The target is alkyl hydroperoxide reductase E, with the sequence: MAVQPGDPAPDFTLQDTHGTPVHLADVLADGPVLVVFYPFAFSGICTGELCELRDNIEEFETAGVRLLAVSTDPVFTLKAWQQQEGFGFDLLSDFWPHGDVARAYGVLDEQNGHALRGTFLIDADGVVRWAVVNPRGQRRDLEAYRAALAEI

The starting binder is a nanobody with the sequence: EVQLVESGGGLVQPGGSLRLSCAASGFDTYYYWMSWVRQAPGKGLEWVAVISSSGSLIDYVDSVKGRFTISRDNAKKSLYLQMNSLRAEDTAVYYCARVRRARKDWDESNIRVRGQGTLVTVSS

Co-folded model of the target and the binder:
């Protein structure tokens, strides 16, 4: 089902808000990555979560971790949201083929077509070190991310 | 094409100052940690300073702490090194580098992209 700690992270290439391809293996070559799946741009819970990540970016930088936030929204939607909220990390589009990356991580809600709140810490060797999946309605908190960061 | 181009080197007397600049092209500096490294004549590469993507984390080799200041301007795709109170032992070719996200245990293998360098000579 969902990817577990100890599993190889499924690789991917997704576009950022500028249409630039971001390849997970290339990002991992520079250090660990936290992949943060979320249901929808502009929703209240997702906005609260990603703003909290933005406001605490230094904790992730201190650990050498790059954040990749992934949803099934199209690139233009993510660009508008990033500009509105000033997110200082990647928003990546899993829009087409629809939800393929969320599915590979086991966090696609197949009935509703959005990602669950899956959070995956991947080390530089491409191995998942920490993984938690929250349902759509259950916001992640900062302490969960801190627990993940402790695993590297 | 990913490129880093250093400038601002030159001849300066001990106790003087220089400001090095690095112009990046072919990638968005916003996403990458950047560093200054140097190579003195006949020596290996020495890490000098590192700055995180946002600029929130900065670190220096002990020999330059309090004298050198690293900074970045992501809008201009530029990296800077302000060097004050220069000493003869600071004589080296200085390189701008894009590096892995490592704050401790500096290792030359952390360099992913490096420029051609700018020479700084500190001499009477």
């Amino acid at each position: 089902m969902a990817v577990q700690p100890g599993d190889p992270a499924p690789d991917f290439t997704l576009q950022d808000t500028h249409g630039t391809p971001v390849h997970l293996a290339d990002v991992l070559a520079d250090g660990p990555v936290l992949v943060v799946f979320y249901p929808f741009a502009f929703s209240g819970i997702c906005t609260g979560e990603l703003c909290e990540l933005r406001d605490n970016i230094e904790e992730f930088e201190t650990a050498g971790v790059r954040l990749l936030a992934v949803s099934t929204d199209p690139v233009f939607t993510l660009k508008a949201w990033q500009q509105q909220e000033g997110f200082g990390f990647d928003l990546l589009s899993d829009f087409w083929p629809h939800g393929d990356v969320a599915r590979a991580y086991g966090v696609l809600d197949e009935q509703n077509g959005h990602a669950l709140r899956g959070t995956f810490l991947i080390d530089a060797d491409g191995v998942v070190r920490w993984a938690v999946v929250n349902p759509r309605g259950q916001r992640r908190d900062l302490e969960a991310y801190r627990a993940a960061l402790a695993e590297i | 094409e990913v490129q880093l181009v250093e400038s601002g080197g030159g001849l300066v007397q001990p106790g003087g100052s220089l400001r090095l600049s690095c112009a990046a092209s072919g990638f968005d500096t916003y996403y990458y940690w950047m560093s200054w490294v140097r190579q003195a004549p006949g020596k290996g590469l020495e890490w000098v300073a590192v700055i995180s993507s946002s600029g929130s984390l900065i670190d220096y080799v002990d020999s330059v702490k309090g004298r050198f200041t690293i900074s970045r301007d992501n809008a201009k795709k530029s990296l800077y090194l302000q060097m004050n109170s220069l000493r003869a032992e600071d004589t080296a070719v200085y390189y701008c580098a894009r590096v892995r996200r490592a704050r401790k245990d500096w290792d030359e293998s952390n360099i992913r992209v490096r420029g051609q360098g700018t020479l700084v000579t500190v001499s009477s």

The site combines helical target residues (A29, D30, E58, E61, T62), loop residues (G31, P32, G64, D90) and the strand residue R66. The binder's CDR1 lies against target E61, G64, R66 and D90, its CDR2 surrounds E61, and its CDR3 mainly meets the stretch from A29 to P32. Numbering is sequential along each chain and follows no antibody scheme. All structures and effects on binding are computational predictions rather than measurements.

Introduced into the binder, L57Y and R101T give a lower predicted affinity. Binder L57 in CDR2 only grazes target E61 and T62, whereas R101 in CDR3 lies against target D30, G31, G64 and R66 and hydrogen-bonds to the backbone of D30, G31, P32 and G64. The mutant cannot be placed reliably. Loss of the arginine is the likelier cause, although the pair does not separate the edits.

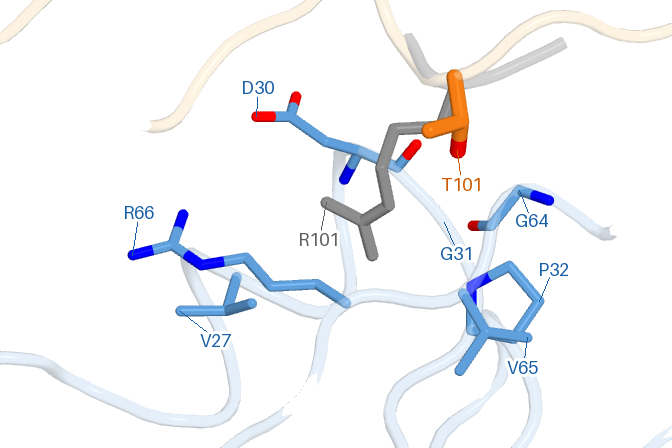
R101T is overlaid on the earlier pose near target D30, G31, P32 and G64, with the old side chain gray, the new one orange and target residues blue. Dashes in these pictures mark polar contacts in a single prediction; the text goes by what most predictions agree on, which may be fewer bonds.

All told, the mutant with W33N and R101S is predicted to bind more weakly than the start. Binder W33 in CDR1 rests on target E61 and G64, and small polar side chains replace both this ring and the arginine. No dependable binding geometry emerges, and either edit could be responsible.

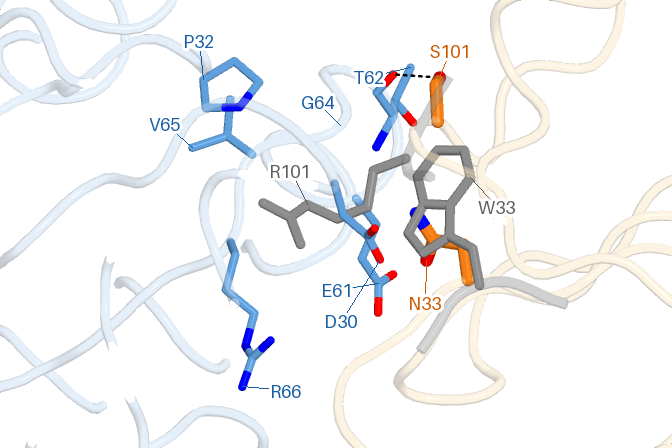
W33N and R101S are shown with target D30, P32, E61, G64 and R66.

Due to S56A and R112A, the modelled interaction is undermined. Binder S56 in CDR2 touches target E58 and hydrogen-bonds to E61, while binder R112 in CDR3 forms a salt bridge with target D30 and a hydrogen bond to the A29 backbone. Alanine side chains cannot supply these polar bonds, and the mutant's placement is uncertain. The start remains the running best.

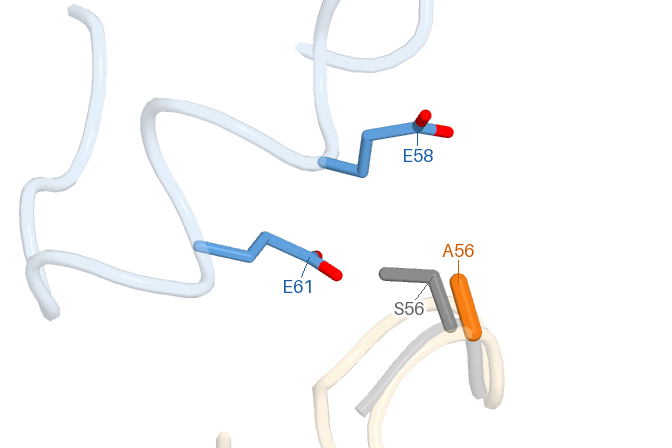
S56A is overlaid on the earlier pose beside target E58 and E61.

Introduced into CDR2, S54A improves the predicted affinity. The edit removes a side-chain hydrogen bond to target E61 but keeps the backbone one. Binder S56 gains a backbone hydrogen bond and packing with E61, while binder W33 and S52 stop packing there and R101 loses contact with the like-charged target R66. Without the hydroxyl, the glutamate may settle better against the loop's backbone. S54A is carried forward in the new running best.

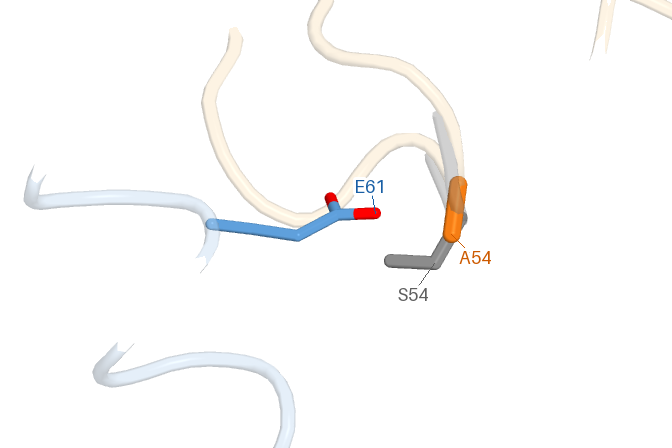
S54A is shown with target E61.

The W33N mutant is predicted to bind far more weakly than this running best. The tryptophan covers target G64, and with asparagine the binder finds no reliable position. Glycine leaves its backbone exposed, which plausibly suits a broad, flat ring better than a short amide.

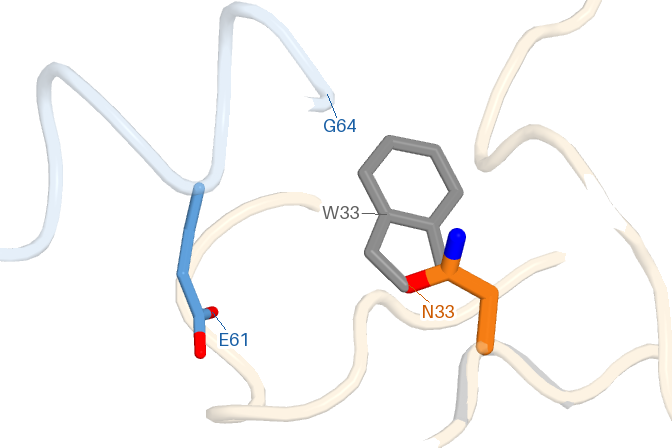
W33N is overlaid on the earlier pose near target E61 and G64.

Due to S52H, the computed interaction is severely undermined. Binder S52 in CDR2 hydrogen-bonds to target E61, whereas the histidine mutant is too uncertainly placed to assign contacts. Histidine can also donate a hydrogen bond, but its ring is probably too bulky for a loop held so close to the glutamate.

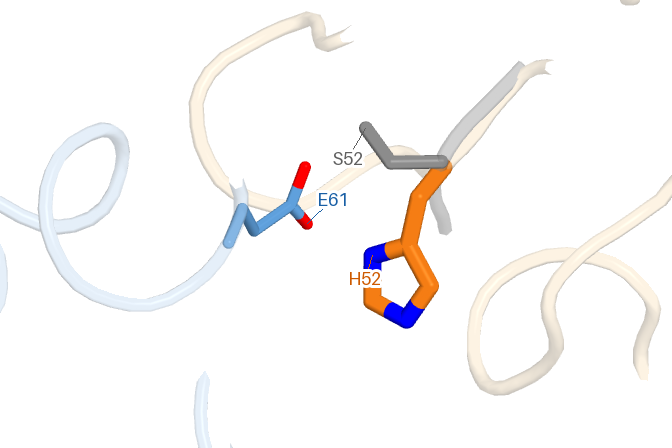
S52H is overlaid on the earlier pose beside target E61.

At the neighboring binder position, S53T gives a greatly compromised predicted affinity. S53 only brushes target E61, so its contacts do not explain the loss, and the mutant yields no trustworthy complex. A branched side chain may crowd the turn or disfavor its backbone shape.

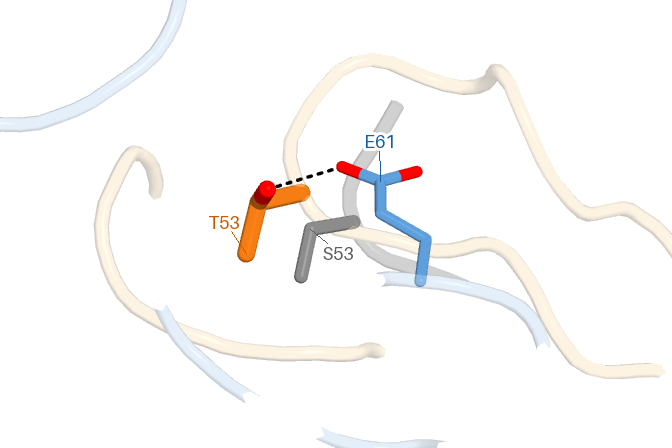
S53T is shown with target E61.

All told, the mutant adding only R101T is expected to bind far more weakly than the running best. The arginine lies along target D30, G31 and G64 and bonds to the backbone there and at P32, while the threonine mutant has no well-defined placement. This edit isolates position 101. Threonine presumably lacks the reach and the multiple donor groups needed to bridge two target loops.

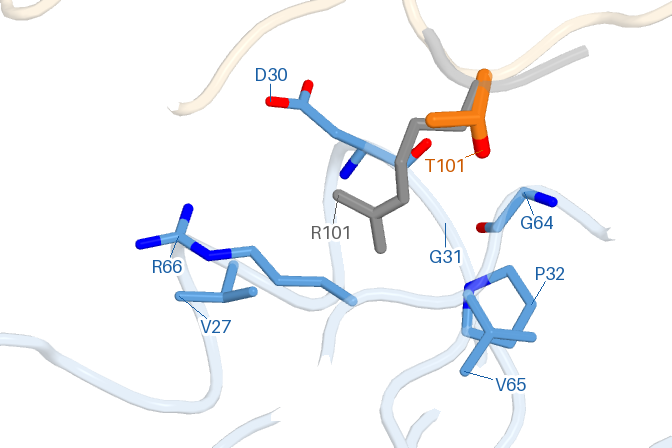
R101T is overlaid on the earlier pose among target D30, G31, P32, G64 and R66.

With W33S and S53H together, the modelled interaction is greatly weakened. The pair removes the ring covering target G64 and adds bulk where serine just reaches E61, leaving no credible arrangement of the chains. Both positions are sensitive to single edits, so neither can take the blame alone.

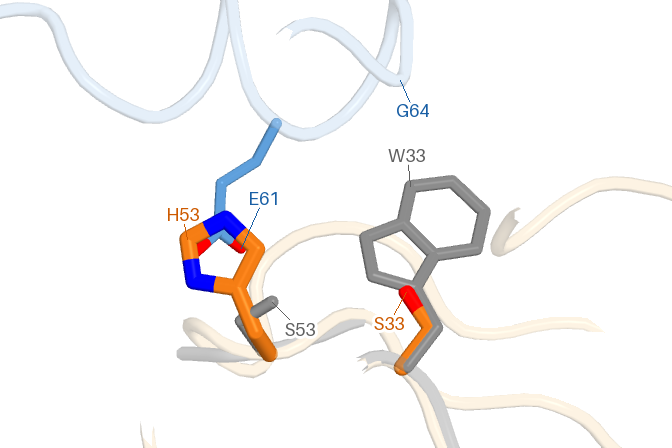
W33S and S53H are overlaid on the earlier pose near target E61 and G64.

Introduced into the running best, S52A and R103E give a much lower predicted affinity. S52A removes the hydroxyl that bonds to target E61, and R103E reverses the charge of a CDR3 residue resting on target T62. The new contacts cannot be assigned with confidence. The lost bond and repulsion from an acidic surface are both plausible causes.

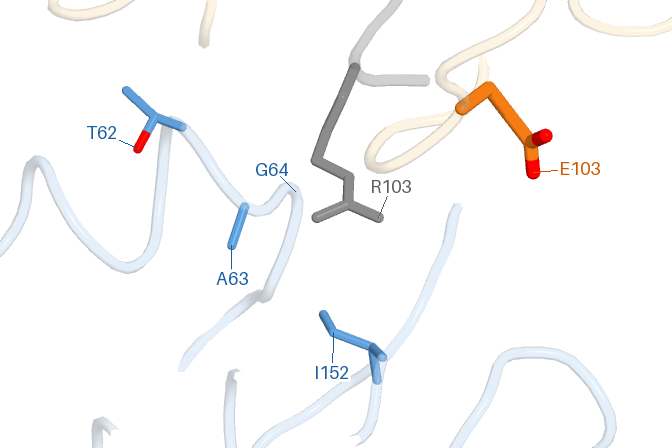
R103E is overlaid on the earlier pose near target T62, A63 and G64.

The S53G mutant is predicted to bind the target more strongly. In place of serine's marginal contact, G53 makes a backbone hydrogen bond to target E61, and binder S52 packs against that glutamate again. Glycine's small size and flexibility probably let the turn point an amide at the carboxylate, which also fits the results with threonine and histidine. S53G joins S54A in the running best.

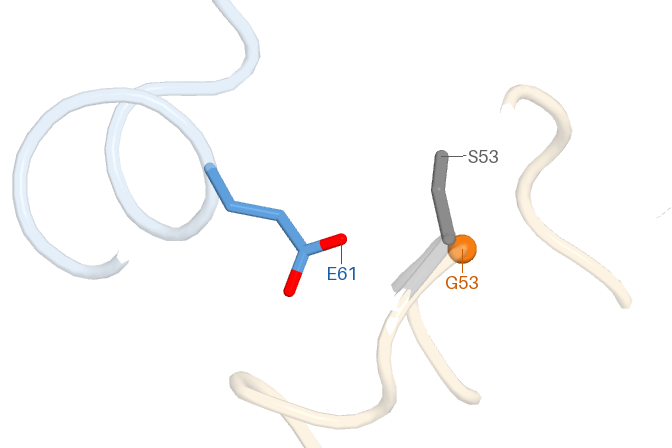
S53G is shown with target E61.

Due to R100F, the computed interaction is sharply undermined. Binder R100 in CDR3 lies against target D30, and with phenylalanine the binding geometry becomes uncertain. A nonpolar ring is likely a poor substitute for a flexible, positive side chain beside an aspartate.

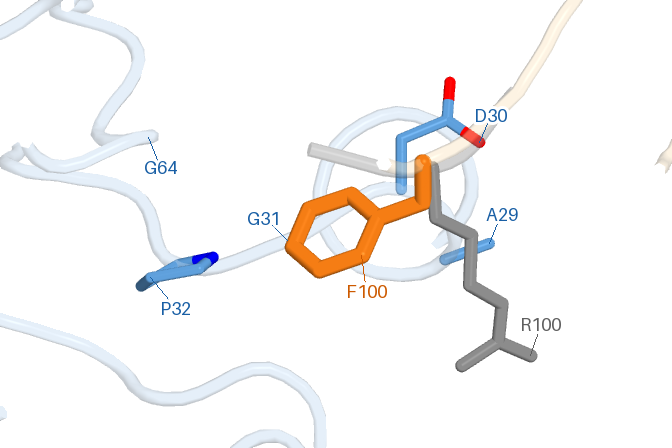
R100F is overlaid on the earlier pose near target A29, D30 and G31.

Introduced into CDR1, Y31F gives a far lower predicted affinity. The tyrosine sits against target R66 and D90 and hydrogen-bonds to D90. Phenylalanine keeps that packing and also reaches target F89, but loses the hydrogen bond. Since the two residues differ only by a hydroxyl, the bond appears to matter much more than the added contact.

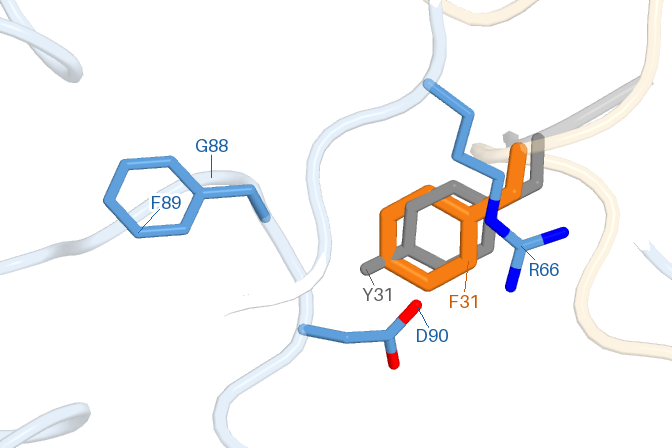
Y31F is shown with target R66, G88, F89 and D90.

All told, the A54S mutant, which restores the starting serine, is expected to bind far more weakly than the running best. It regains a side-chain hydrogen bond to target E61, but binder S56 loses its backbone bond to that glutamate and binder S52 its packing. Binder Y31 trades its bond to target D90 for contact with F89, and binder R101 again meets target R66. As with the forward edit, the hydroxyl seems to cost more in surrounding contacts than it supplies, and A54 is retained.

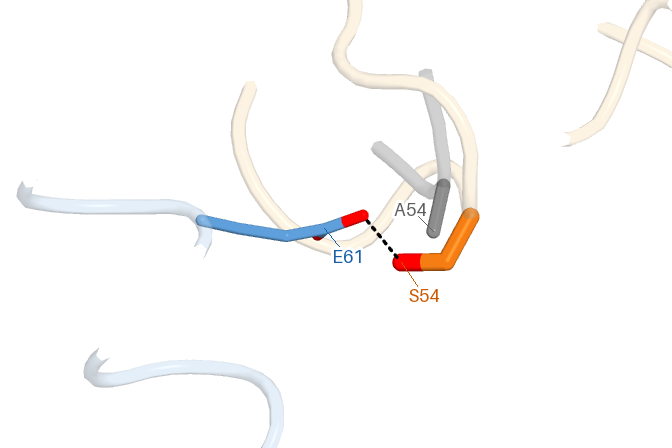
A54S is shown with target E61.

Due to S52T and D105G, the modelled interaction is reinforced. Binder T52 hydrogen-bonds to target E61 and packs against it just as serine does, while neither residue at CDR3 position 105 touches the target consistently. The contacts therefore do not explain the gain. Threonine may steady CDR2, or glycine may help by removing a negative charge from a binder facing an acidic site, but neither edit is tested alone. Both are carried forward.

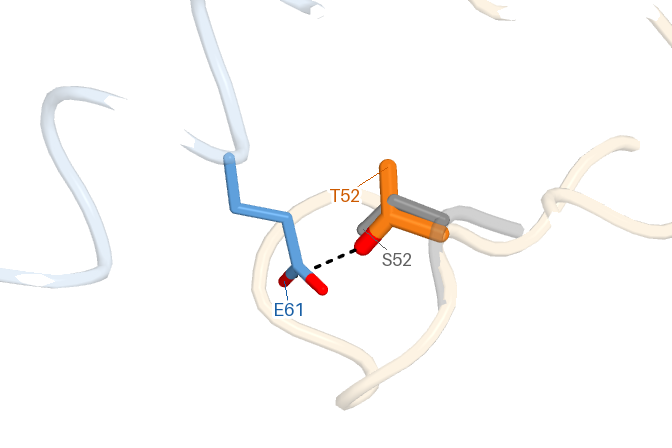
S52T is shown with target E61.

The best design overall carries S52T, S53G, S54A and D105G. It is predicted to bind far better than the start, with moderate confidence in the modelled interface. Its sequence is: EVQLVESGGGLVQPGGSLRLSCAASGFDTYYYWMSWVRQAPGKGLEWVAVITGAGSLIDYVDSVKGRFTISRDNAKKSLYLQMNSLRAEDTAVYYCARVRRARKGWDESNIRVRGQGTLVTVSS

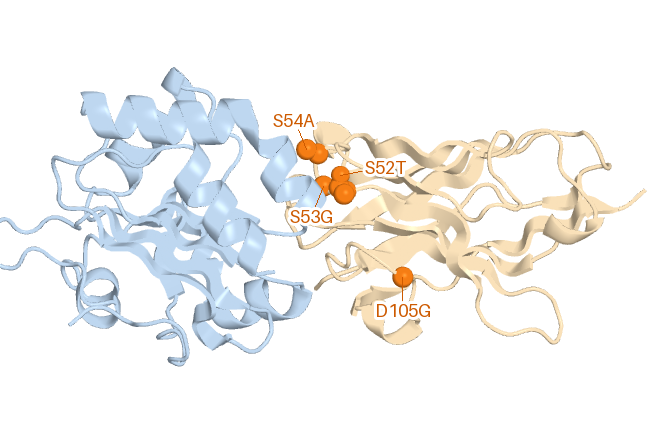
The final complex is shown with the target pale blue, the binder pale orange and the side chains that differ from the start as orange spheres.

The predictions favor a compact CDR2 that surrounds target E61 with hydrogen bonds: small hydroxyl-bearing residues at binder positions 52 and 56, and glycine at 53 and alanine at 54 bonding through their backbones. In CDR1 they favor tyrosine at 31, with its hydroxyl on target D90, and tryptophan at 33 over target G64. In CDR3 they favor arginine at 100 and 101, against target D30 and the nearby backbone. Binder R103 and R112 also contact the target, although they, like S56 and G105, are assessed only in paired edits. The changes to avoid are a bulky ring at 52, larger side chains at 53, serine at 54, phenylalanine at 31 or 100, and short polar residues at 33 or 101.